The target is a RusA-like resolvase, or possibly one domain of it. Its site consists mostly of strands, with a hydrophobic patch bordered by charged residues.

Target sequence: MIVMQKFVVPGEPVSKARHRVGRRNGRIVTYSDPKMVAAEKAVAAAYRKAAVPGPPLDVPVMLLARFYCETRRRKDLDNLLKLVSDALNGVAYVDDAQVEKIAAEVHRGDPNPRSEVWVIPLADPEPNAEEAAAA

Starting minibinder, 75 residues: QTAEREIKLPGVKRLRIKAVIEGENTTLYVDYELEEDTPENRRSFLRRLGEAFLKAWQKGGVPDVRIEIKRRPNQ

Predicted starting complex, target first:
């Protein structure tokens, strides 16, 4: 059985920013942004709440997303999508290389900020028992 | 509220779609049986469903729908 359902991440969509860099004792160091970490955890949690229990998908998938931002300030759609895609790696799918199709939209000035996401399998994750026996 | 519909498609012996609406929740139950139930034909069918879903999604048509898809093997 295959289930297609959106999951909803509440709150203002968060972009996957470049790693922060700084200098300490003449060396370049990188810092993790706590806001990005929290946002990725929220994506994974929303997926797990809505998804059928089971291992990550190991088949090709299509990833669809609609981002509703309350701010009218420009946020790059590719950075919004990258945060979601990275957060689902090892959660919805084994490896983000499984994502064969993507469509995404951003809407600005929305009074109900949220992200609506779909992970759609493009092949059967539960092969026929007769087929498995033949292998 | 419920509605049920049978759809004719090439290579598909039977395709039934049942819509169940309970308050704000809509579930589509999709049951399909292929004429020839091979791994290749299963992949082809699921990709066709994915394309149909994407087209509906692009038109704003699938916001709050849960779709449960079940394959019926040939007897």
């Amino acid at each position: 059985m295959i289930v297609m359902q959106k999951f909803v991440v509440p709150g203002e969509p968060v972009s996957k920013a470049r790693h922060r860099v700084g200098r300490r004792n003449g060396r370049i160091v990188t810092y993790s942004d706590p806001k990005m970490v929290a946002a990725e955890k929220a994506v994974a949690a929303a997926y797990r709440k809505a998804a059928v229990p089971g291992p990550p998908l190991d088949v090709p998938v299509m990833l669809l997303a609609r981002f509703y931002c309350e701010t009218r300030r420009r946020k790059d759609l590719d950075n919004l999508l990258k945060l979601v895609s990275d957060a689902l790696n090892g959660v919805a799918y084994v490896d983000d290389a499984q994502v064969e199709k993507i469509a995404a939209e951003v809407h600005r000035g929305d009074p109900n900020p949220r992200s609506e996401v779909w992970v759609i399998p493009l092949a059967d994750p539960e092969p026929n028992a007769e087929e498995a026996a033949a292998a | 509220q419920t509605a049920e519909r049978e759809i004719k498609l090439p290579g598909v012996k039977r395709l039934r779609i049942k819509a169940v609406i309970e308050g704000e929740n809509t579930t589509l139950y999709v049951d399909y049986e292929l004429e020839e139930d091979t791994p290749e034909n299963r992949r082809s069918f699921l990709r066709r469903l994915g394309e149909a879903f994407l087209k509906a999604w692009q038109k704003g048509g699938v916001p709050d729908v849960r779709i449960e898809i079940k394959r019926r093997p040939n007897q």

The binder lays helix 1 across the patch and pairs strand 4 with the target's N-terminal strand. All structures and binding outcomes here are predictions from a modelled interface, not measurements.

## Variant 1

Problem: In binder helix 1, what follows from Arg42 to His, Phe53 to Met and Leu54 to Phe?

Solution: Predicted binding is far weaker. His42 loses the salt bridge to target Glu131, and Met53 gives up target Leu64 and Trp118 while gaining Met4. Phe54 adds target Leu64 and Lys101, apparently too little compensation. The start remains the working design.

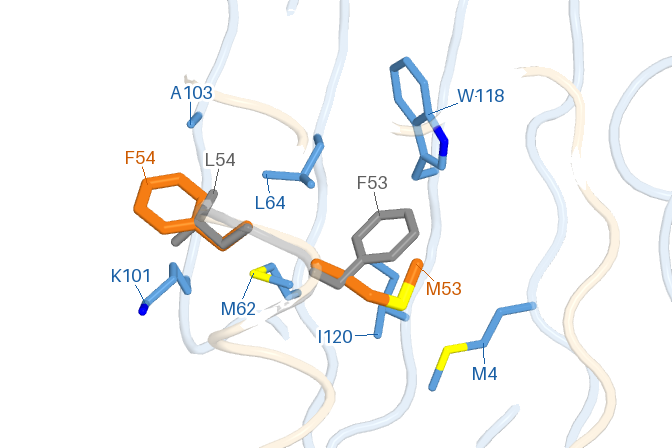
Phe53 to Met and Leu54 to Phe, old side chains gray and new orange, with target residues including Leu64 and Trp118 in blue. The close-ups each come from a single predicted structure, whose polar contacts are dashed; some don't hold up in repeat predictions, and the text doesn't count them.

## Variant 2

Problem: How does the binder fare with Gly50 to Ala in helix 1, plus Ile67 to Val and Lys70 to Arg in strand 4?

Solution: The calculation favors this variant, which becomes the working design. Val67 keeps the backbone hydrogen bond to target Met4 and now also packs against it. Ala50 and Arg70 only graze the target, though alanine may steady the helix. No single edit can be credited.

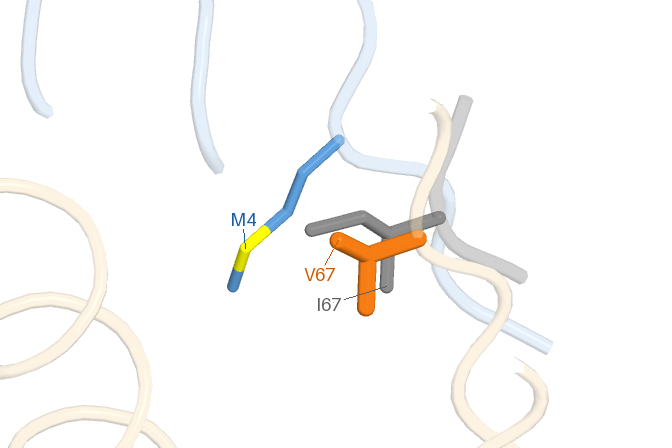
Ile67 to Val beside target Met4.

## Variant 3

Problem: What do Arg42 to His, Phe53 to Trp and Trp57 to Ile do in the binder's helix?

Solution: They are expected to hurt greatly. Trp57 lies across several target strands and makes a backbone hydrogen bond to target Arg66, whereas isoleucine retains only target Leu64 and Trp118. Trp53 keeps only target Met4. Lost aromatic packing probably matters.

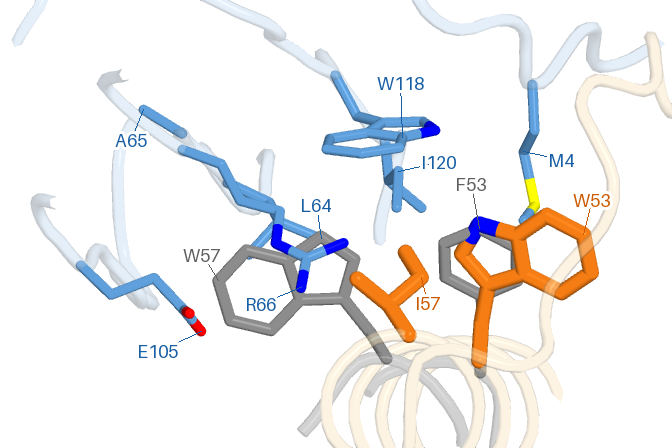
Trp57 to Ile and Phe53 to Trp near target Met4, Leu64 and Trp118.

## Variant 4

Problem: Suppose the binder takes Arg43 to Leu and Leu49 to Met in the helix, with Ile69 to Tyr in strand 4?

Solution: By the model, it is far less likely to bind. Tyr69 holds target Ile2 but loses Met4, and binder Arg66 leaves target Gln5, so the ring may fit this strand poorly. The helix edits change little direct contact.

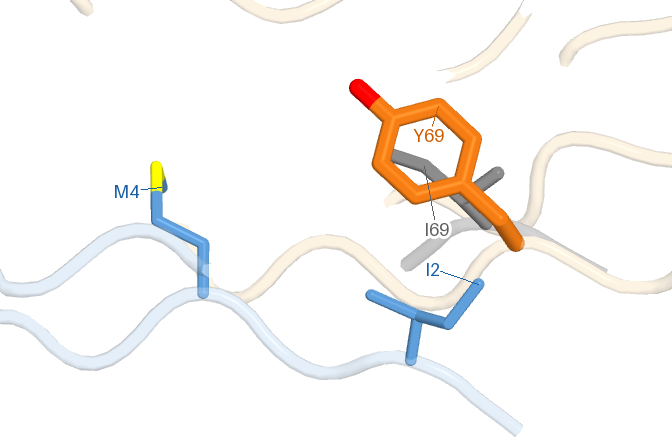
Ile69 to Tyr beside target Ile2 and Met4.

## Variant 5

Problem: What comes of the helix edits Arg43 to Phe, Arg47 to Met and Trp57 to Pro?

Solution: The calculation strongly disfavors them and cannot place the binder reliably. Proline removes the broad tryptophan surface and probably distorts the helix, while methionine cannot replace Arg47's salt bridge to target Glu100.

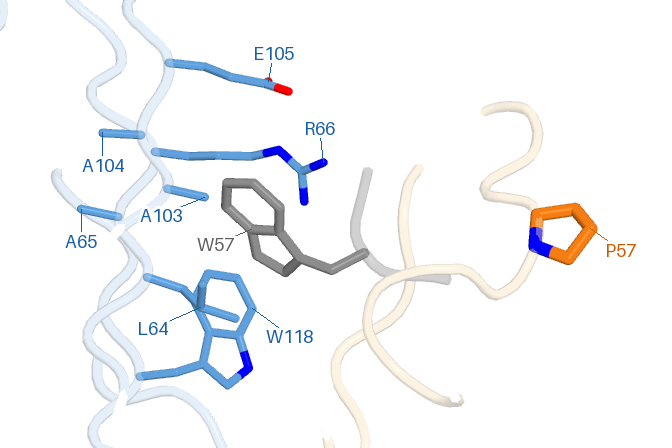
Trp57 to Pro, laid onto the earlier pose, near target Leu64, Arg66 and Trp118.

## Variant 6

Problem: How does the binder's helix respond to Ala50 to His and Phe53 to Thr?

Solution: The variant is predicted to bind much more weakly. His50 gains a hydrogen bond to the backbone of target Pro121, but small, polar Thr53 loses target Leu64, Trp118 and Ile120. Binder Arg43 and Leu46 also leave target Ala123, suggesting a poorly seated helix.

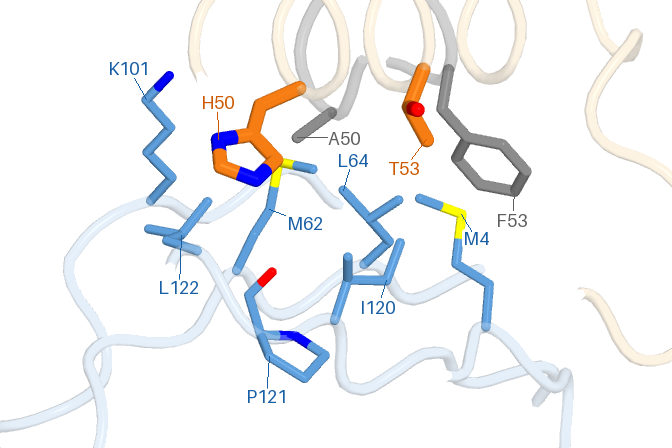
Phe53 to Thr and Ala50 to His near target Leu64, Ile120 and Pro121.

## Variant 7

Problem: What about Arg42 to Asn and Glu51 to Asp in the helix, with Pro63 to Tyr in a binder loop?

Solution: Predicted binding is about the same, so the working design stays. Asp51 preserves the salt bridge to target Lys101, Tyr63 preserves the backbone hydrogen bond to target Lys6, and Arg42 has no lasting contact to lose.

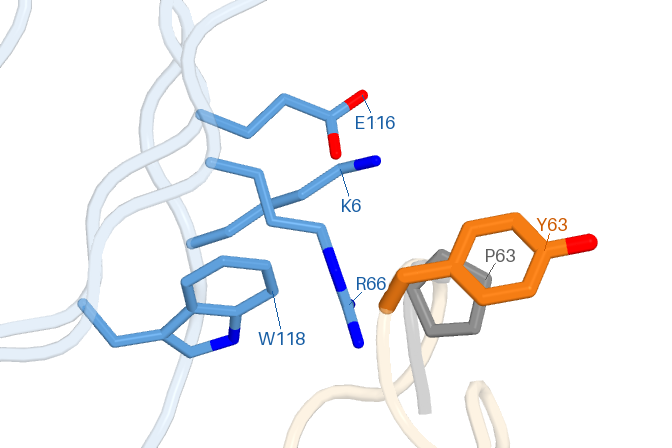
Pro63 to Tyr near target Lys6, Arg66, Glu116 and Trp118.

## Variant 8

Problem: Where do Leu46 to Gln and Phe53 to Trp in the helix, with Val67 to Thr in strand 4, leave the binder?

Solution: It is far less likely to bind, by the model. Gln46 trades target Ile2 and Asp124 for Leu122, Trp53 loses target Leu64 and Trp118, and Thr67 keeps only its backbone bond to target Met4. Reduced hydrophobic packing is a plausible cause.

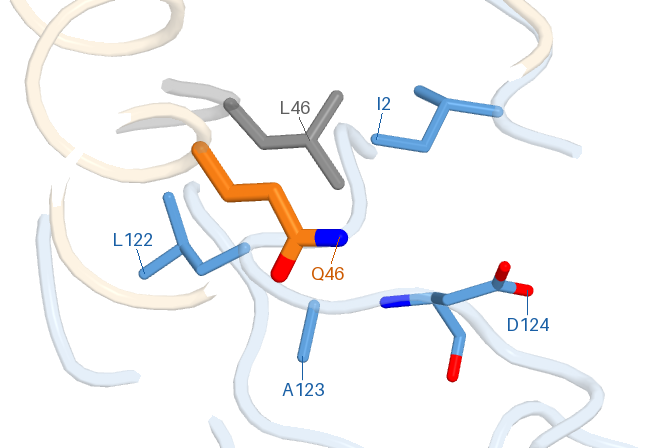
Leu46 to Gln near target Ile2, Leu122, Ala123 and Asp124.

## Variant 9

Problem: In the binder's loop, what is the effect of Pro63 to Asp and Asp64 to Asn?

Solution: The variant is predicted to bind more tightly, and both edits are kept. Asn64 gives up the salt bridge to target Lys6, while Asp63 forms one with target Arg66. Moving the charge seems worthwhile despite the nearby negative charge of target Glu116.

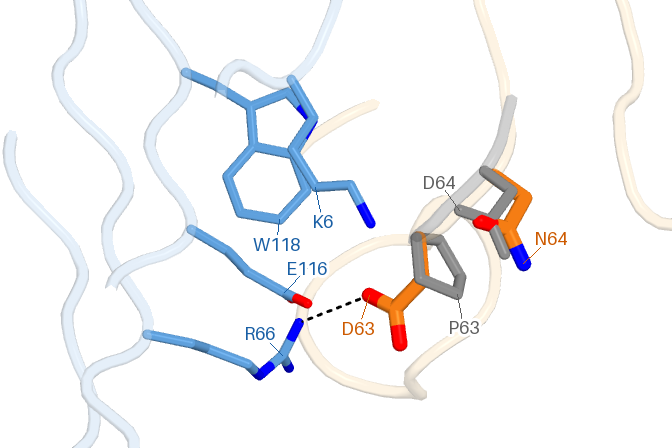
Pro63 to Asp and Asp64 to Asn near target Lys6, Arg66 and Glu116.

## Variant 10

Problem: What if the binder combines Arg47 to Leu in the helix, Val62 to Tyr in the loop and Arg66 to Leu in strand 4?

Solution: This is expected to hurt badly. Leu47 loses the salt bridge to target Glu100, and Leu66 the hydrogen bond to target Gln5. The pose shifts, and binder Glu51 loses its bridge too. New packing, including Tyr62 against target Arg114, apparently cannot compensate.

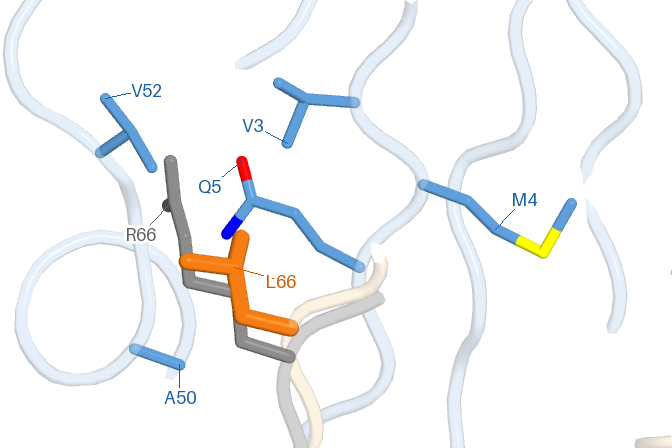
Binder Arg66 to Leu near target Val3, Gln5 and Val52, with the old binder laid onto the new pose.

## Variant 11

Problem: How do Leu49 to Glu in the helix, with Glu68 to Asp and Ile69 to Thr in strand 4, affect the binder?

Solution: The calculation finds little difference, and the edits are not kept. Asp68 and Thr69 let go of target Met1, Ile2 and Met4. In a shifted pose, binder Glu24 and Asn25 reach target Val8, perhaps offsetting the losses.

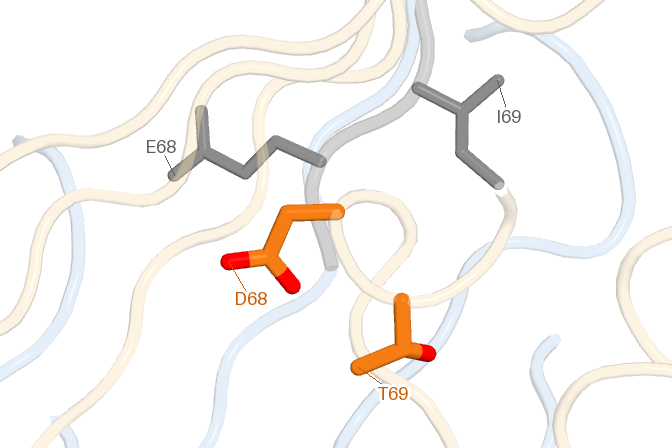
Ile69 to Thr and Glu68 to Asp, with the old binder laid onto the new pose.

## Variant 12

Problem: Along binder strand 4, what follows from Val67 to Ile, Glu68 to Ala and Ile69 to Leu?

Solution: Predicted binding weakens. The backbone pairing survives, but Ala68 only brushes target Met1, and Leu69 loses target Met4, which binder Leu49 picks up. The responsible edit is unclear.

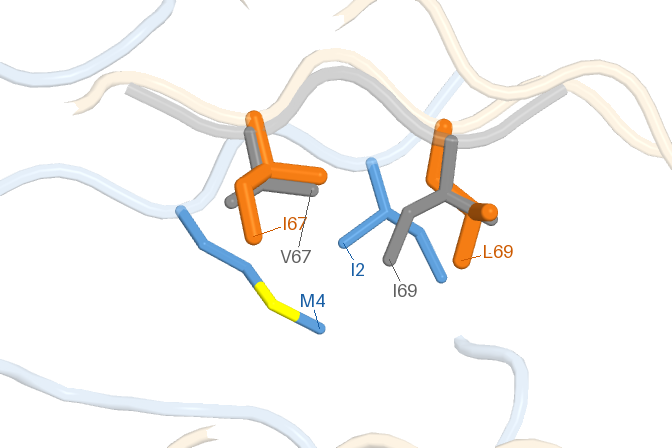
Val67 to Ile and Ile69 to Leu beside target Ile2 and Met4.

## Variant 13

Problem: What happens with Phe53 to His in the binder's helix and Glu68 to Asp in strand 4?

Solution: Modelled binding is roughly unchanged, and the working design stands. His53 keeps target Trp118 and Ile120 but loses Met4 and Leu64, while Asp68 leaves target Met1. The pose shifts, and new contacts with target Phe7 and Val8 may compensate.

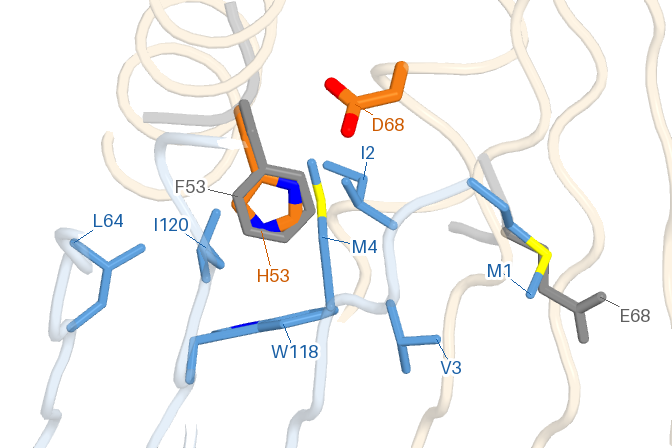
Phe53 to His and Glu68 to Asp near target Met1, Trp118 and Ile120.

## Variant 14

Problem: How does binder strand 4 take Val65 to Tyr and Ile69 to Leu?

Solution: The model rates binding about equally likely, so neither edit is kept. Tyr65, like valine, only skims the target. Binder Leu49 again covers target Met4 as Leu69 leaves it, hinting that variant 12 suffers from its other edits.

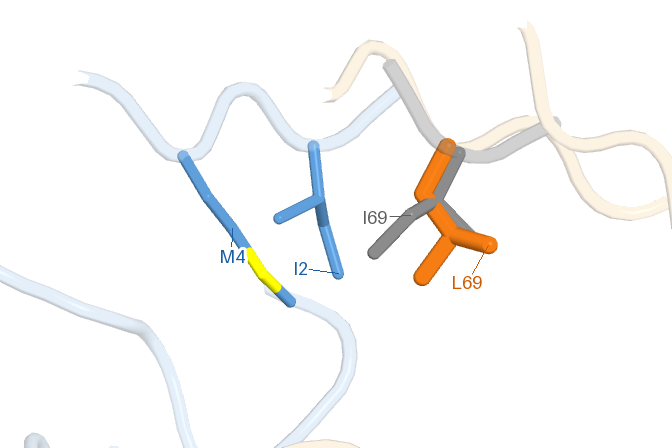
Ile69 to Leu beside target Ile2 and Met4.

## Variant 15

Problem: What results from Leu46 to Ala and Leu49 to Met in the binder's helix, with Gly61 to Glu in the loop?

Solution: The edits are expected to help and join the working design. Ala46 keeps only target Ala123, Met49 grazes target Met4, and Glu61 has no stable partner. Binder Arg42 regains its salt bridge to target Glu131, but with packing lost elsewhere, contacts explain the gain only partly.

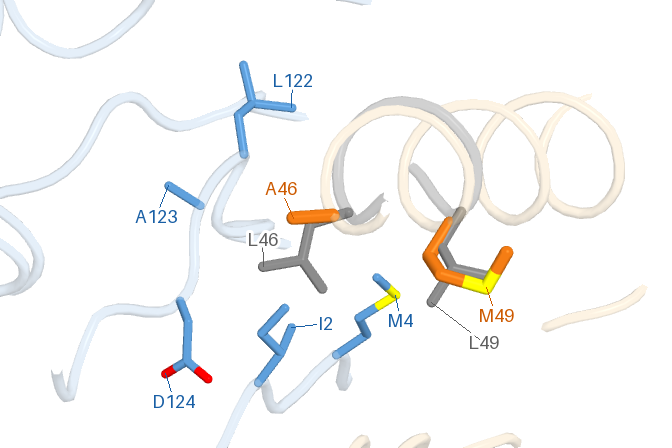
Leu46 to Ala and Leu49 to Met near target Ile2, Met4 and Ala123.

## Variant 16

Problem: How do the helix edits Arg42 to Tyr, Phe53 to Leu and Leu54 to Ala compare?

Solution: They are disfavored by the calculation. Tyr42 loses the bridge to target Glu131, and Leu53 loses target Leu64, although Ala54 now touches it. Either loss could contribute.

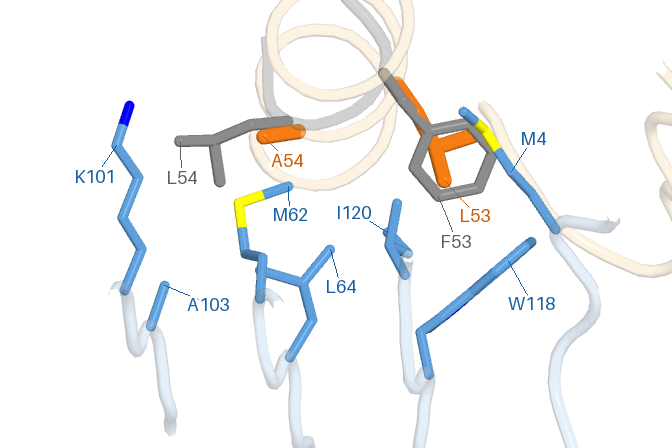
Phe53 to Leu and Leu54 to Ala near target Met62, Leu64 and Trp118.

## Variant 17

Problem: What do Ala50 to Leu and Leu54 to Met in the binder's helix, with Arg70 to Leu in strand 4, bring?

Solution: The variant is predicted to bind more weakly. Leu50 presses against target Met62, Lys101 and Leu122, and Met54 adds target Leu64. However, the pose shifts and the bridges to target Glu100 and Glu131 break, possibly because bulk at binder position 50 displaces the helix.

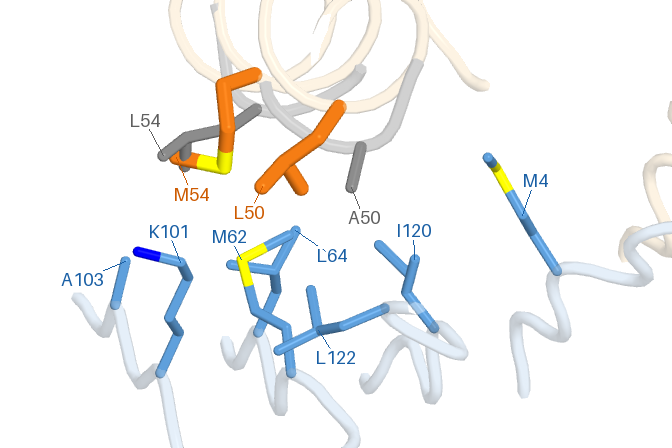
Ala50 to Leu and Leu54 to Met near target Met62, Lys101 and Leu122.

## What the target wants

The best design is variant 15, predicted to bind far more tightly than the start. It carries Leu46 to Ala, Leu49 to Met, Gly50 to Ala, Gly61 to Glu, Pro63 to Asp, Asp64 to Asn, Ile67 to Val and Lys70 to Arg.

Final sequence: QTAEREIKLPGVKRLRIKAVIEGENTTLYVDYELEEDTPENRRSFARRMAEAFLKAWQKGEVDNVRVEIRRRPNQ

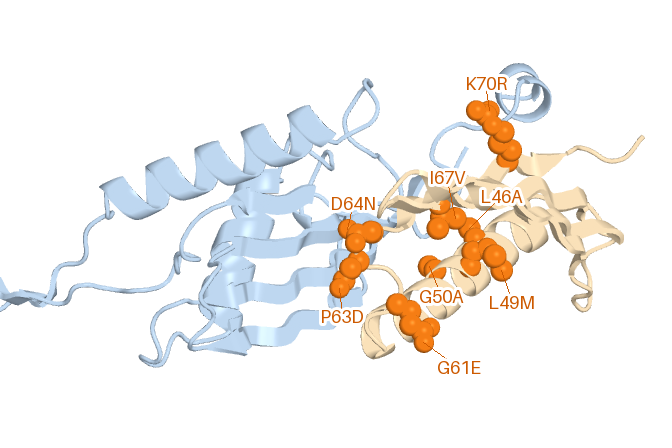
The final complex, target pale blue and binder pale orange, with side chains that differ from the start as orange spheres.

The predictions favor a helix presenting aromatic Phe53 and Trp57 to the target patch of Leu64, Trp118 and Ile120, with binder Leu54 against target Met62 and a small residue at binder position 50. Alongside, aliphatic binder Val67 and Ile69 pair their backbones with target Met4 and Ile2, and binder Arg66 hydrogen bonds to target Gln5. Around the rim, binder Arg42, Arg47, Glu51 and Asp63 meet the opposite charges of target Glu131, Glu100, Lys101 and Arg66, respectively.

Because the edits come in groups, individual lessons remain inferences. The calculation disfavors variants that replace binder Trp57, enlarge Ala50, put tyrosine at 69 or remove Arg47's charge. No variant replacing binder Phe53 is favored, and only the one with histidine draws level, in a shifted pose.